The target is an outer membrane beta-barrel protein from a Gemmatimonadota bacterium.

Target sequence: MRTVLFAALLAATVPTLASAQGGSFETTLGGGVTIPMGNTADLYETGFHGAASIGYRALDSKVAFKLHASLHRLNQDAFTDAHANVFAAFVRADLDVSPMAYVIGGVGIVRNENQAVVSGVRFTNTNSDPAMTAGMGIRFGKNLFAEGRLMYGFGDPKSTLIPITVGLRF

Starting minibinder sequence: DEELEERFLELAARYVEVFAAAIEVAADDGGGDDDDDERYALASAYMVELAELLAEMIEVYLELLRREDDDDHQ

Computed backbone of the complex, before any changes:
């Protein structure tokens, strides 16, 4: 249903453009664990990440639009000096489904920097892929949040990560 | 309007179901299976369905908001 998707995207952007003075900006800072899945889990252990966002919510709206960035570090145990740094940037929509709970959808890019040492020589492979994210979260107190996401890169190699983030909202 | 509110909650429940299914596909142990194209297509389909569900939930929310404005402008 392409028309429904377009209409939703257009409808979601129009109130933001029309009502800048009536809304508020939201900023978040957080971090947590990054759980690799599928083929990524064959190579890496659970890692960690930091994340930040800036977004806009029209006055009394259940929808916030965010630019979200995160940096993840995944290591392989033992003798392998393999590691991955994953930088991700998303345009997200967060939609409140109850006073505390929200769902997350977004599109963006992931940049993977994979590094390994072979015969004393360090190799670095870098690629950037289009990506989607989906998830849900909760807010508690005035400034706290926790959320879980699926971060899926559509490139080659595929990256499938589940970041779990806790943090602060301002 | 009760029918739109019921639809919003139905979509939210469906979103949770599809999200759980997407996590299961992502967590599936691919030991020995070389059919990455089929797994890739399944995961992509779930991600697209989640995006469509979110878009539909937003559409329903905006309609609920529009009807609230019209009804409460007495």
């Amino acid at each position: 249903m392409r028309t429904v998707l377009f209409a939703a995207l257009l409808a979601a952007t129009v109130p933001t453009l029309a009502s800048a003075q009536g809304g508020s900006f939201e900023t978040t800072l957080g971090g947590g664990v990054t759980i690799p899945m599928g083929n990524t889990a064959d190579l890496y252990e659970t890692g960690f990440h930091g994340a930040a966002s800036i977004g806009y919510r029209a006055l009394d709206s259940k929808v916030a639009f965010k630019l979200h960035a995160s940096l993840h570090r995944l290591n392989q145990d033992a003798f392998t000096d393999a590691h991955a740094n994953v930088f991700a940037a998303f345009v997200r929509a967060d939609l409140d489904v109850s006073p505390m709970a929200y769902v997350i959808g977004g599109v963006g890019i992931v940049r993977n920097e994979n590094q390994a040492v072979v015969s004393g020589v360090r190799f670095t492979n870098t690629n950037s892929d289009p990506a989607m994210t989906a998830g849900m979260g909760i807010r508690f107190g005035k400034n706290l949040f926790a959320e879980g996401r699926l971060m899926y890169g559509f490139g080659d190699p595929k990256s499938t990560l589940i970041p779990i983030t806790v943090g602060l909202r301002f | 309007d009760e029918e739109l509110e019921e639809r919003f909650l139905e979509l939210a429940a469906r979103y949770v179901e599809v999200f759980a299914a997407a996590i299961e596909v992502a967590a599936d142990d691919g030991g020995g299976d070389d059919d990455d194209d089929e797994r890739y297509a399944l995961a992509s389909a779930y991600m697209v369905e989640l995006a469509e569900l979110l878009a539909e939930m937003i559409e329903v929310y905006l309609e609920l908001l529009r009807r609230e404005d019209d009804d409460d402008h007495q």

All structures here, and all judgments of whether a mutation helps, hurts or preserves binding, are computed rather than measured.

The first design carries I58→F and Y61→D, and it is predicted to bind less strongly than the start. Both positions are on the binder's second helix. I58 only grazes target V63 and L95, while Y61 lies against target K62 and V63 and hydrogen-bonds to the K62 backbone. The variant cannot be placed on the target with confidence, so its contacts are unknown. Aspartate is probably too short to replace the tyrosine, but the bulkier F58 could also be responsible. Neither mutation is kept.

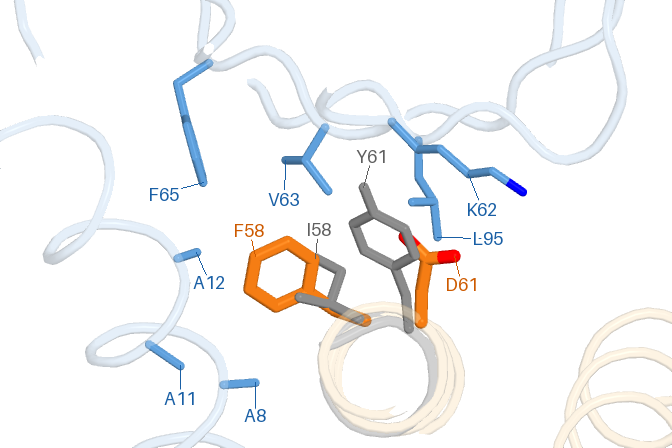
Y61→D and I58→F laid onto the earlier pose near target K62, V63 and L95, with old side chains gray, new ones orange and target residues blue. Throughout, dashed lines are the polar contacts of just the one model drawn; a bond that most other predictions lack is treated as absent in the text.

Next come D36→E and A51→N, both on the second helix, and their predicted effect on binding is strongly positive. D36 hardly reaches target N39 and K158, whereas the longer glutamate rests against N39 and hydrogen-bonds to it. A51 only brushes target M132, but asparagine sits against it and hydrogen-bonds to the backbone of target G106 and T133. Glycine has no side chain to cover the strand, which plausibly lets a small amide reach the backbone there.

Binder Y15 also gains contact with target G135 and M136, while binder Y40 loses target Y152. This comparison cannot divide the credit between the mutations. Both are carried forward in what is now the best design so far.

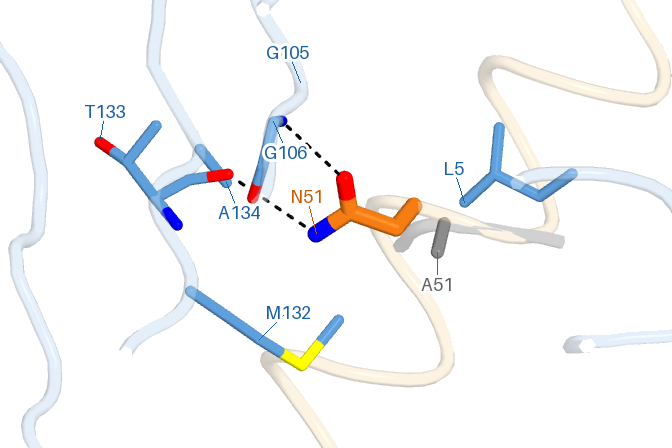
A51→N with target G105, G106, M132 and T133.

With F19→I, L50→V and L54→Q, the design is predicted to fall far below the best design so far. F19, on the first helix, covers target G135, M136 and L150. On the second helix, L50 meets target A134, and L54 meets L95 and G105. No reliable pose emerges for the variant. Shrinking F19 and L50 while making position 54 polar likely spoils the fit to this nonpolar surface, although no single mutation can be blamed. All are dropped.

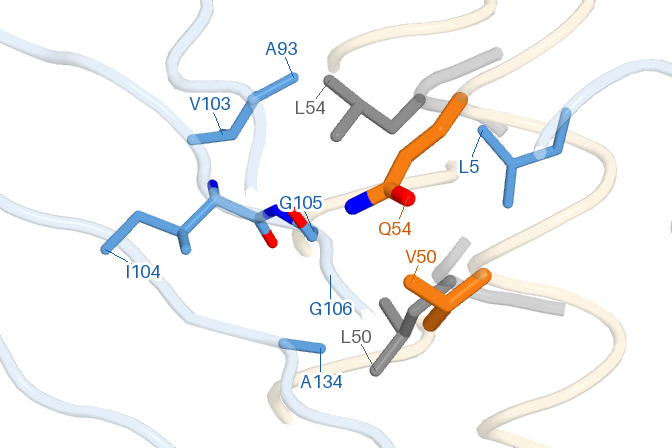
L54→Q and L50→V laid onto the earlier pose near target A93, G105 and A134.

Following Y40→H and S44→T on the second helix, the binder is expected to hold the target more tightly. Y40 lies against target N39 and K158. Histidine keeps the K158 contact and hydrogen-bonds to target Y152, which previously partnered binder S44. The new threonine, with its extra methyl group, meets target F154 instead.

The pair thus seems to share out the work, with a polar ring for the tyrosine and more carbon for the phenylalanine. Elsewhere, binder A26 gains a backbone-to-backbone hydrogen bond with target G38, and binder A43 and V48 meet target Y152 and M132, respectively. Both mutations join the best design so far.

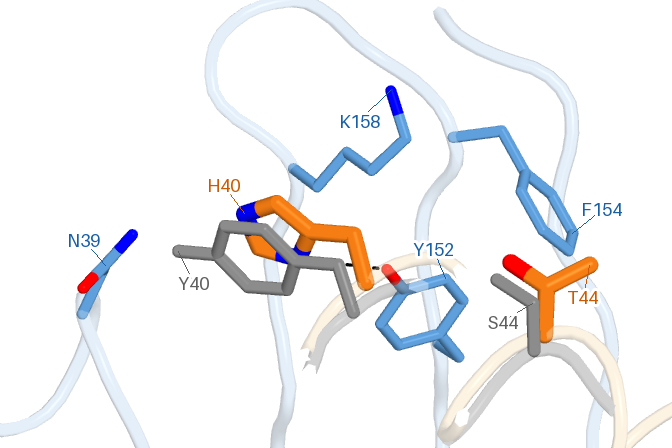
Y40→H and S44→T with target N39, Y152, F154 and K158.

The L54→M, Y61→V design is predicted to bind much less strongly. L54 sits among target A93, L95, I104 and G105, and methionine keeps most of that, trading A93 for V103. Valine at 61 loses the tyrosine's hydrogen bond to the target K62 backbone and only skims S61, K62 and L95. Binder F8, I23 and N51 also lose contacts. Tyrosine's reach and hydroxyl look like the greater loss, though the methionine may contribute. Both mutations are discarded.

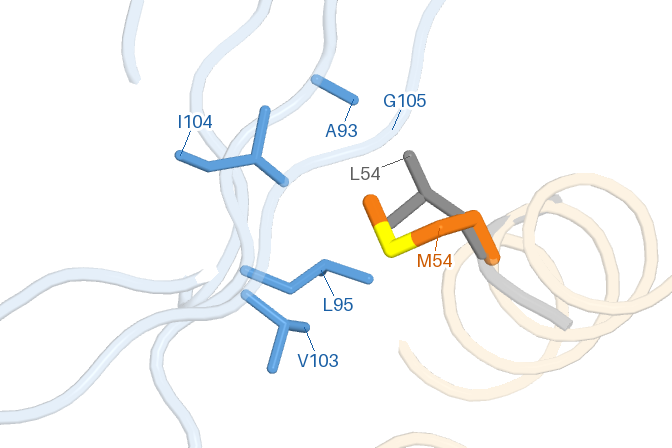
L54→M with target A93, L95, V103, I104 and G105, the old binder laid onto the new pose.

The computed effect of Y15→Q with A43→L is negative. Y15, on the first helix, lies across target V103, G135 and M136 and hydrogen-bonds to the backbone of I104 and G135. Glutamine retains only the V103 contact. Although it can form hydrogen bonds, it apparently lacks the length and shape to make these ones. On the second helix, L43 touches target Y152 just as alanine does, so position 15 is the likelier cause. The pair is not kept.

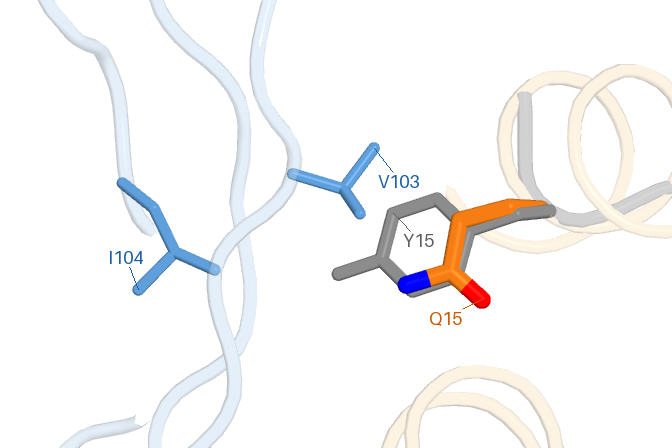
Y15→Q with target V103 and I104, the old binder laid onto the new pose.

N51→D with I58→L is predicted to underperform the best design so far by a wide margin. N51 rests on target G105 and M132 and hydrogen-bonds to the G106 and T133 backbone, while I58 contacts target V63 and L95. The variant has no dependable pose. Aspartate has nearly asparagine's shape, but it cannot donate a side-chain hydrogen bond and would put a charge in a largely nonpolar interface. That is a plausible explanation, though the change in branching at 58 is not ruled out. Neither mutation stays.

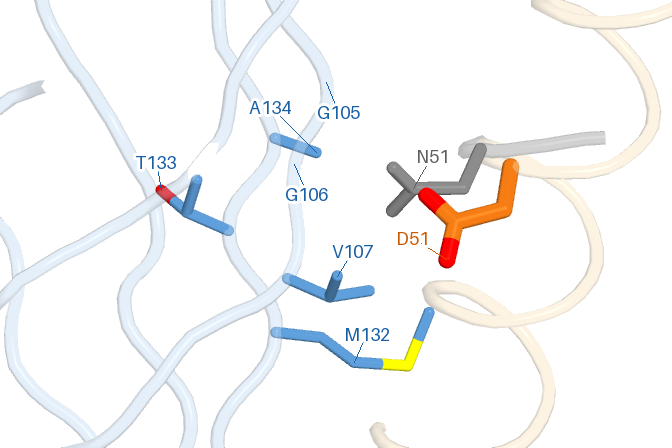
N51→D laid onto the earlier pose near target G105, G106, M132 and T133.

After F8→I, Y15→V and A43→F, the binder is expected to bind much less tightly. On the first helix, F8 contacts target L95 and V97, while isoleucine finds no lasting partner. V15 loses the tyrosine's backbone hydrogen bonds and scarcely reaches target V103 and M136. F43 does extend its contacts from target Y152 to L150 and T160, but any benefit seems outweighed by removing the first helix's rings. The whole set is dropped.

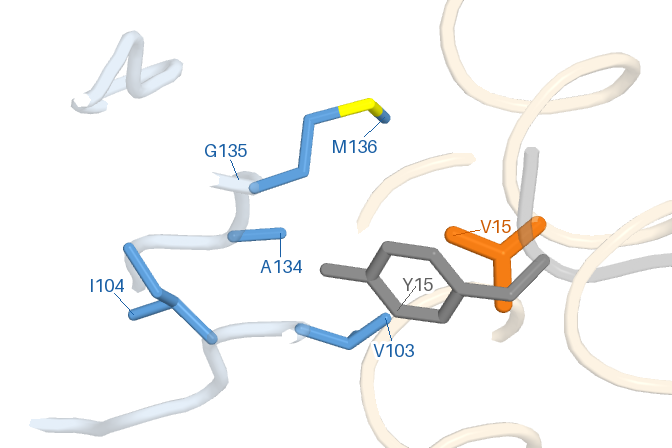
Y15→V with target V103, I104, G135 and M136.

The design with A43→L, L65→E and D70→E is predicted to bind more strongly. Leucine meets target Y152 as alanine did, perhaps covering more of the ring. Positions 65 and 70, toward the end of the second helix, make no stable target contact before or after, and binder A12 loses its contact with target V97. The contacts do not clearly explain the gain. Still, the result supports the idea that Y15→Q caused the earlier setback involving L43. All three mutations enter the best design so far.

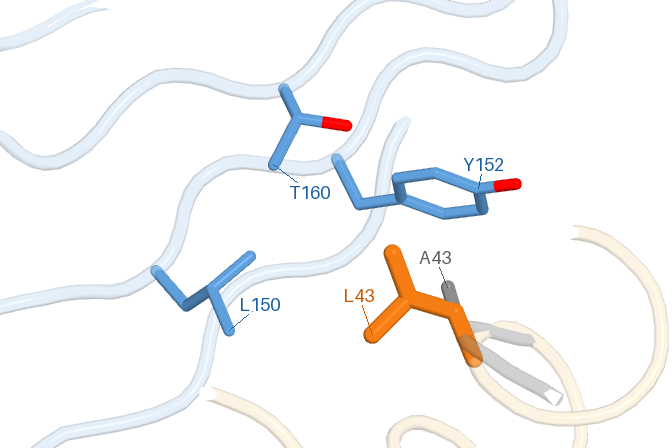
A43→L with target L150, Y152 and T160.

For F19→L and V48→N, the modelled effect on binding is negative. Leucine keeps F19's contacts with target G135 and M136 and adds A134. On the second helix, V48 rests against target M132, which asparagine only just reaches. Binder Y15, I23 and N51 lose contact with target M136, L150 and G105, respectively. A flat ring may suit the surface over G135 better, and a nonpolar side chain may suit M132, but the effects cannot be separated. Both mutations are left behind.

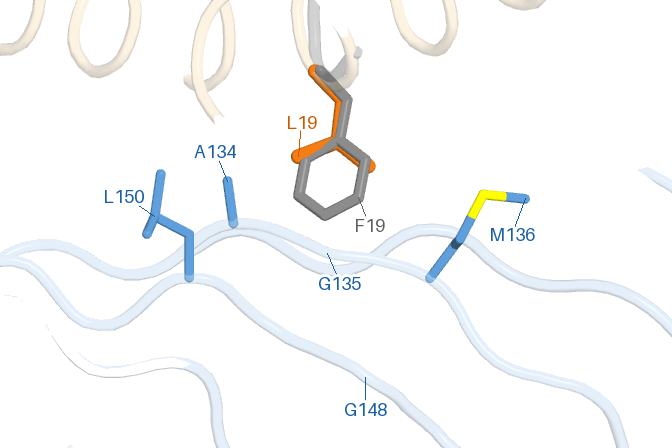
F19→L with target A134, G135, M136 and L150.

I23→V with D69→E is predicted to roughly match the best design so far. I23, on the first helix, contacts target L150 and I162. The shorter valine keeps only L150, which binder F19 now also touches, perhaps compensating. Position 69 stays clear of the target with either acid. With no gain, the mutations are not adopted.

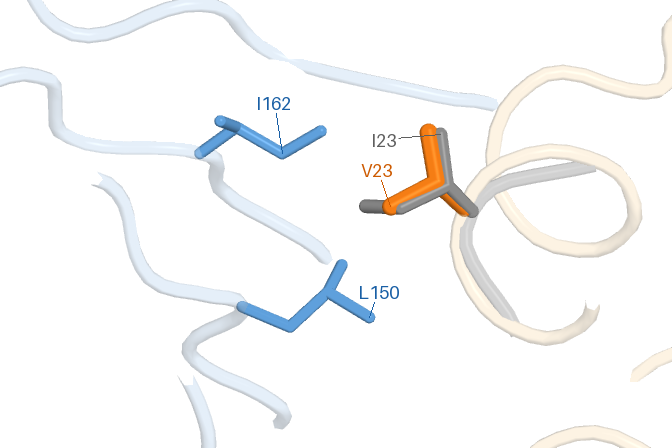
I23→V with target L150 and I162.

Following E24→A and E36→D, the binder is expected to bind about as tightly as before. Position 24, on the first helix, has no persistent target contact either way. D36 loses the glutamate's hydrogen bond to target N39, although binder R39 forms one with that residue. Binder D29 also comes near target D42, a pairing of like charges. The E36 hydrogen bond therefore looks dispensable, but the best design so far stays unchanged.

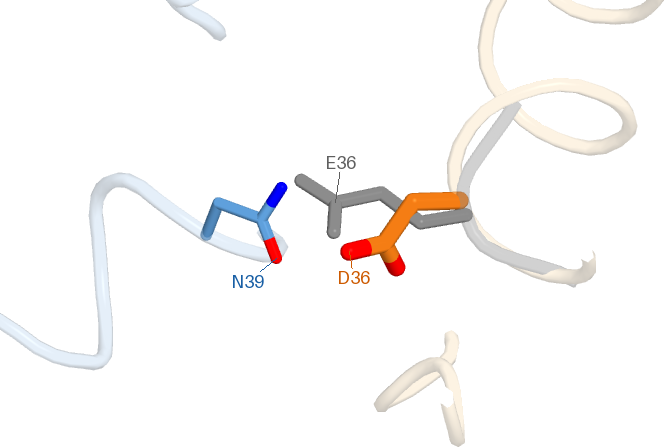
E36→D with target N39, the old binder laid onto the new pose.

The I23→V, E36→D, D72→E design is predicted to bind about as strongly as the best design so far. Here valine keeps both target L150 and I162, and aspartate keeps the hydrogen bond to target N39. Position 72 remains off the interface. The same mutations at 23 and 36 give different contacts than before with a similar outcome, suggesting that these details matter little. None is kept.

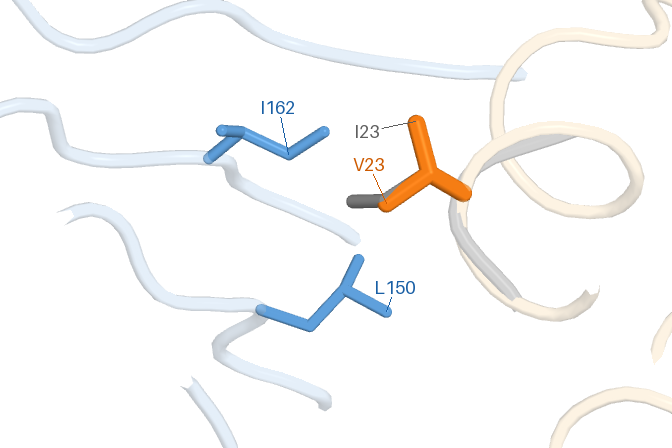
I23→V with target L150 and I162, the old binder laid onto the new pose.

The predicted effect of Y15→F with L50→F is strongly negative. Without the hydroxyl, F15 loses the hydrogen bonds to the target I104 and G135 backbone, along with contact with G135 and M136, leaving only V103. F50 meets target A134 as leucine does. Binder N51 also loses its hydrogen bond to target T133, and binder L54 loses target I104.

The larger ring at 50 may push the helix out of place. However, glutamine, valine and phenylalanine at 15 all lose the same hydrogen bonds in designs that fare worse, which suggests that tyrosine's ring and hydroxyl work together. Both mutations are dropped.

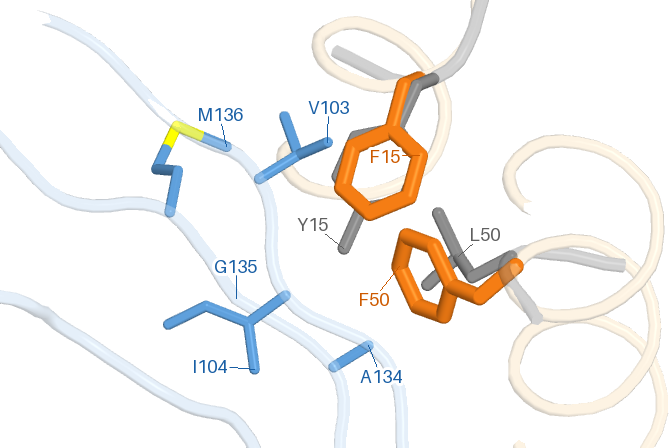
Y15→F and L50→F with target V103, I104, A134, G135 and M136.

E36→D with D69→E is computed to stand about level with the best design so far. Aspartate preserves the hydrogen bond to target N39, binder R39 adds its own, and position 69 again makes no contact. Binder D29 approaches target D42 without an evident net cost. Either acid seems to serve at 36, and the mutations are not carried forward.

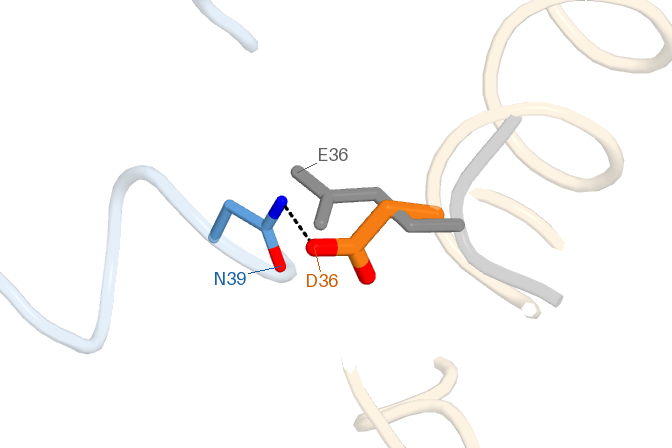
E36→D with target N39.

With E36→A and R39→M, binding is expected to remain about the same. Alanine gives up the hydrogen bond and contact with target N39. Binder position 39, on the second helix, merely shifts from brushing target N39 to brushing G38. Since the acid can apparently be removed altogether, the large early gain more likely came from A51→N, although that mutation is never tested alone. Neither change is kept.

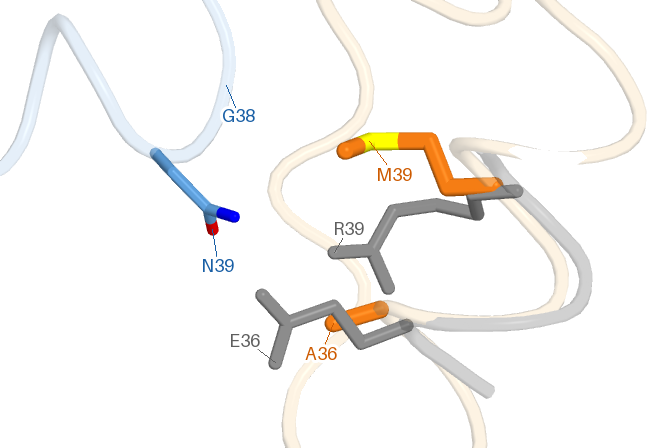
R39→M and E36→A with target G38 and N39.

The best design overall carries D36→E, Y40→H, A43→L, S44→T, A51→N, L65→E and D70→E. It has a confidently modelled interface and is predicted to bind far better than the start.

Final sequence: DEELEERFLELAARYVEVFAAAIEVAADDGGGDDDEDERHALLTAYMVELNELLAEMIEVYLELERREDEDDHQ

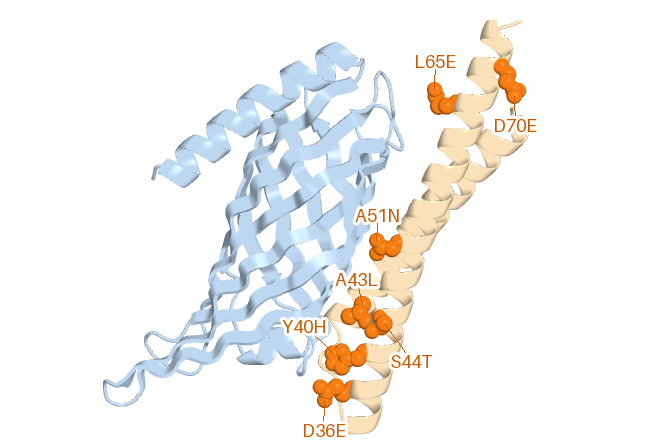
The whole final complex, with the target pale blue, the binder pale orange and side chains that differ from the start as orange spheres.

For this target, the predictions favor nonpolar coverage of the strands, combined with polar groups that reach exposed backbone. The strongest candidates for anchors are binder Y15, hydrogen-bonded to target I104 and G135, and binder N51, hydrogen-bonded to G106 and T133. Binder Y61 appears to play a similar role at target K62.

Around these, the predictions favor keeping the binder's aromatic F8 and F19 and nonpolar V48, L50, L54 and I58, with the caveat that each was changed only alongside other mutations. Binder M47 contacts target M132, T133, L150 and Y152 but is untested. Near target Y152 and F154, the favored binder combination is H40, L43 and T44. Position 23 accepts isoleucine or valine, and binder positions 24, 36, 39, 69 and 72 tolerate the mutations tried.

The changes to avoid, going by these predictions, are replacing either anchoring tyrosine, putting a charge at 51, and shrinking the nonpolar side chains in the center of the interface or making them polar.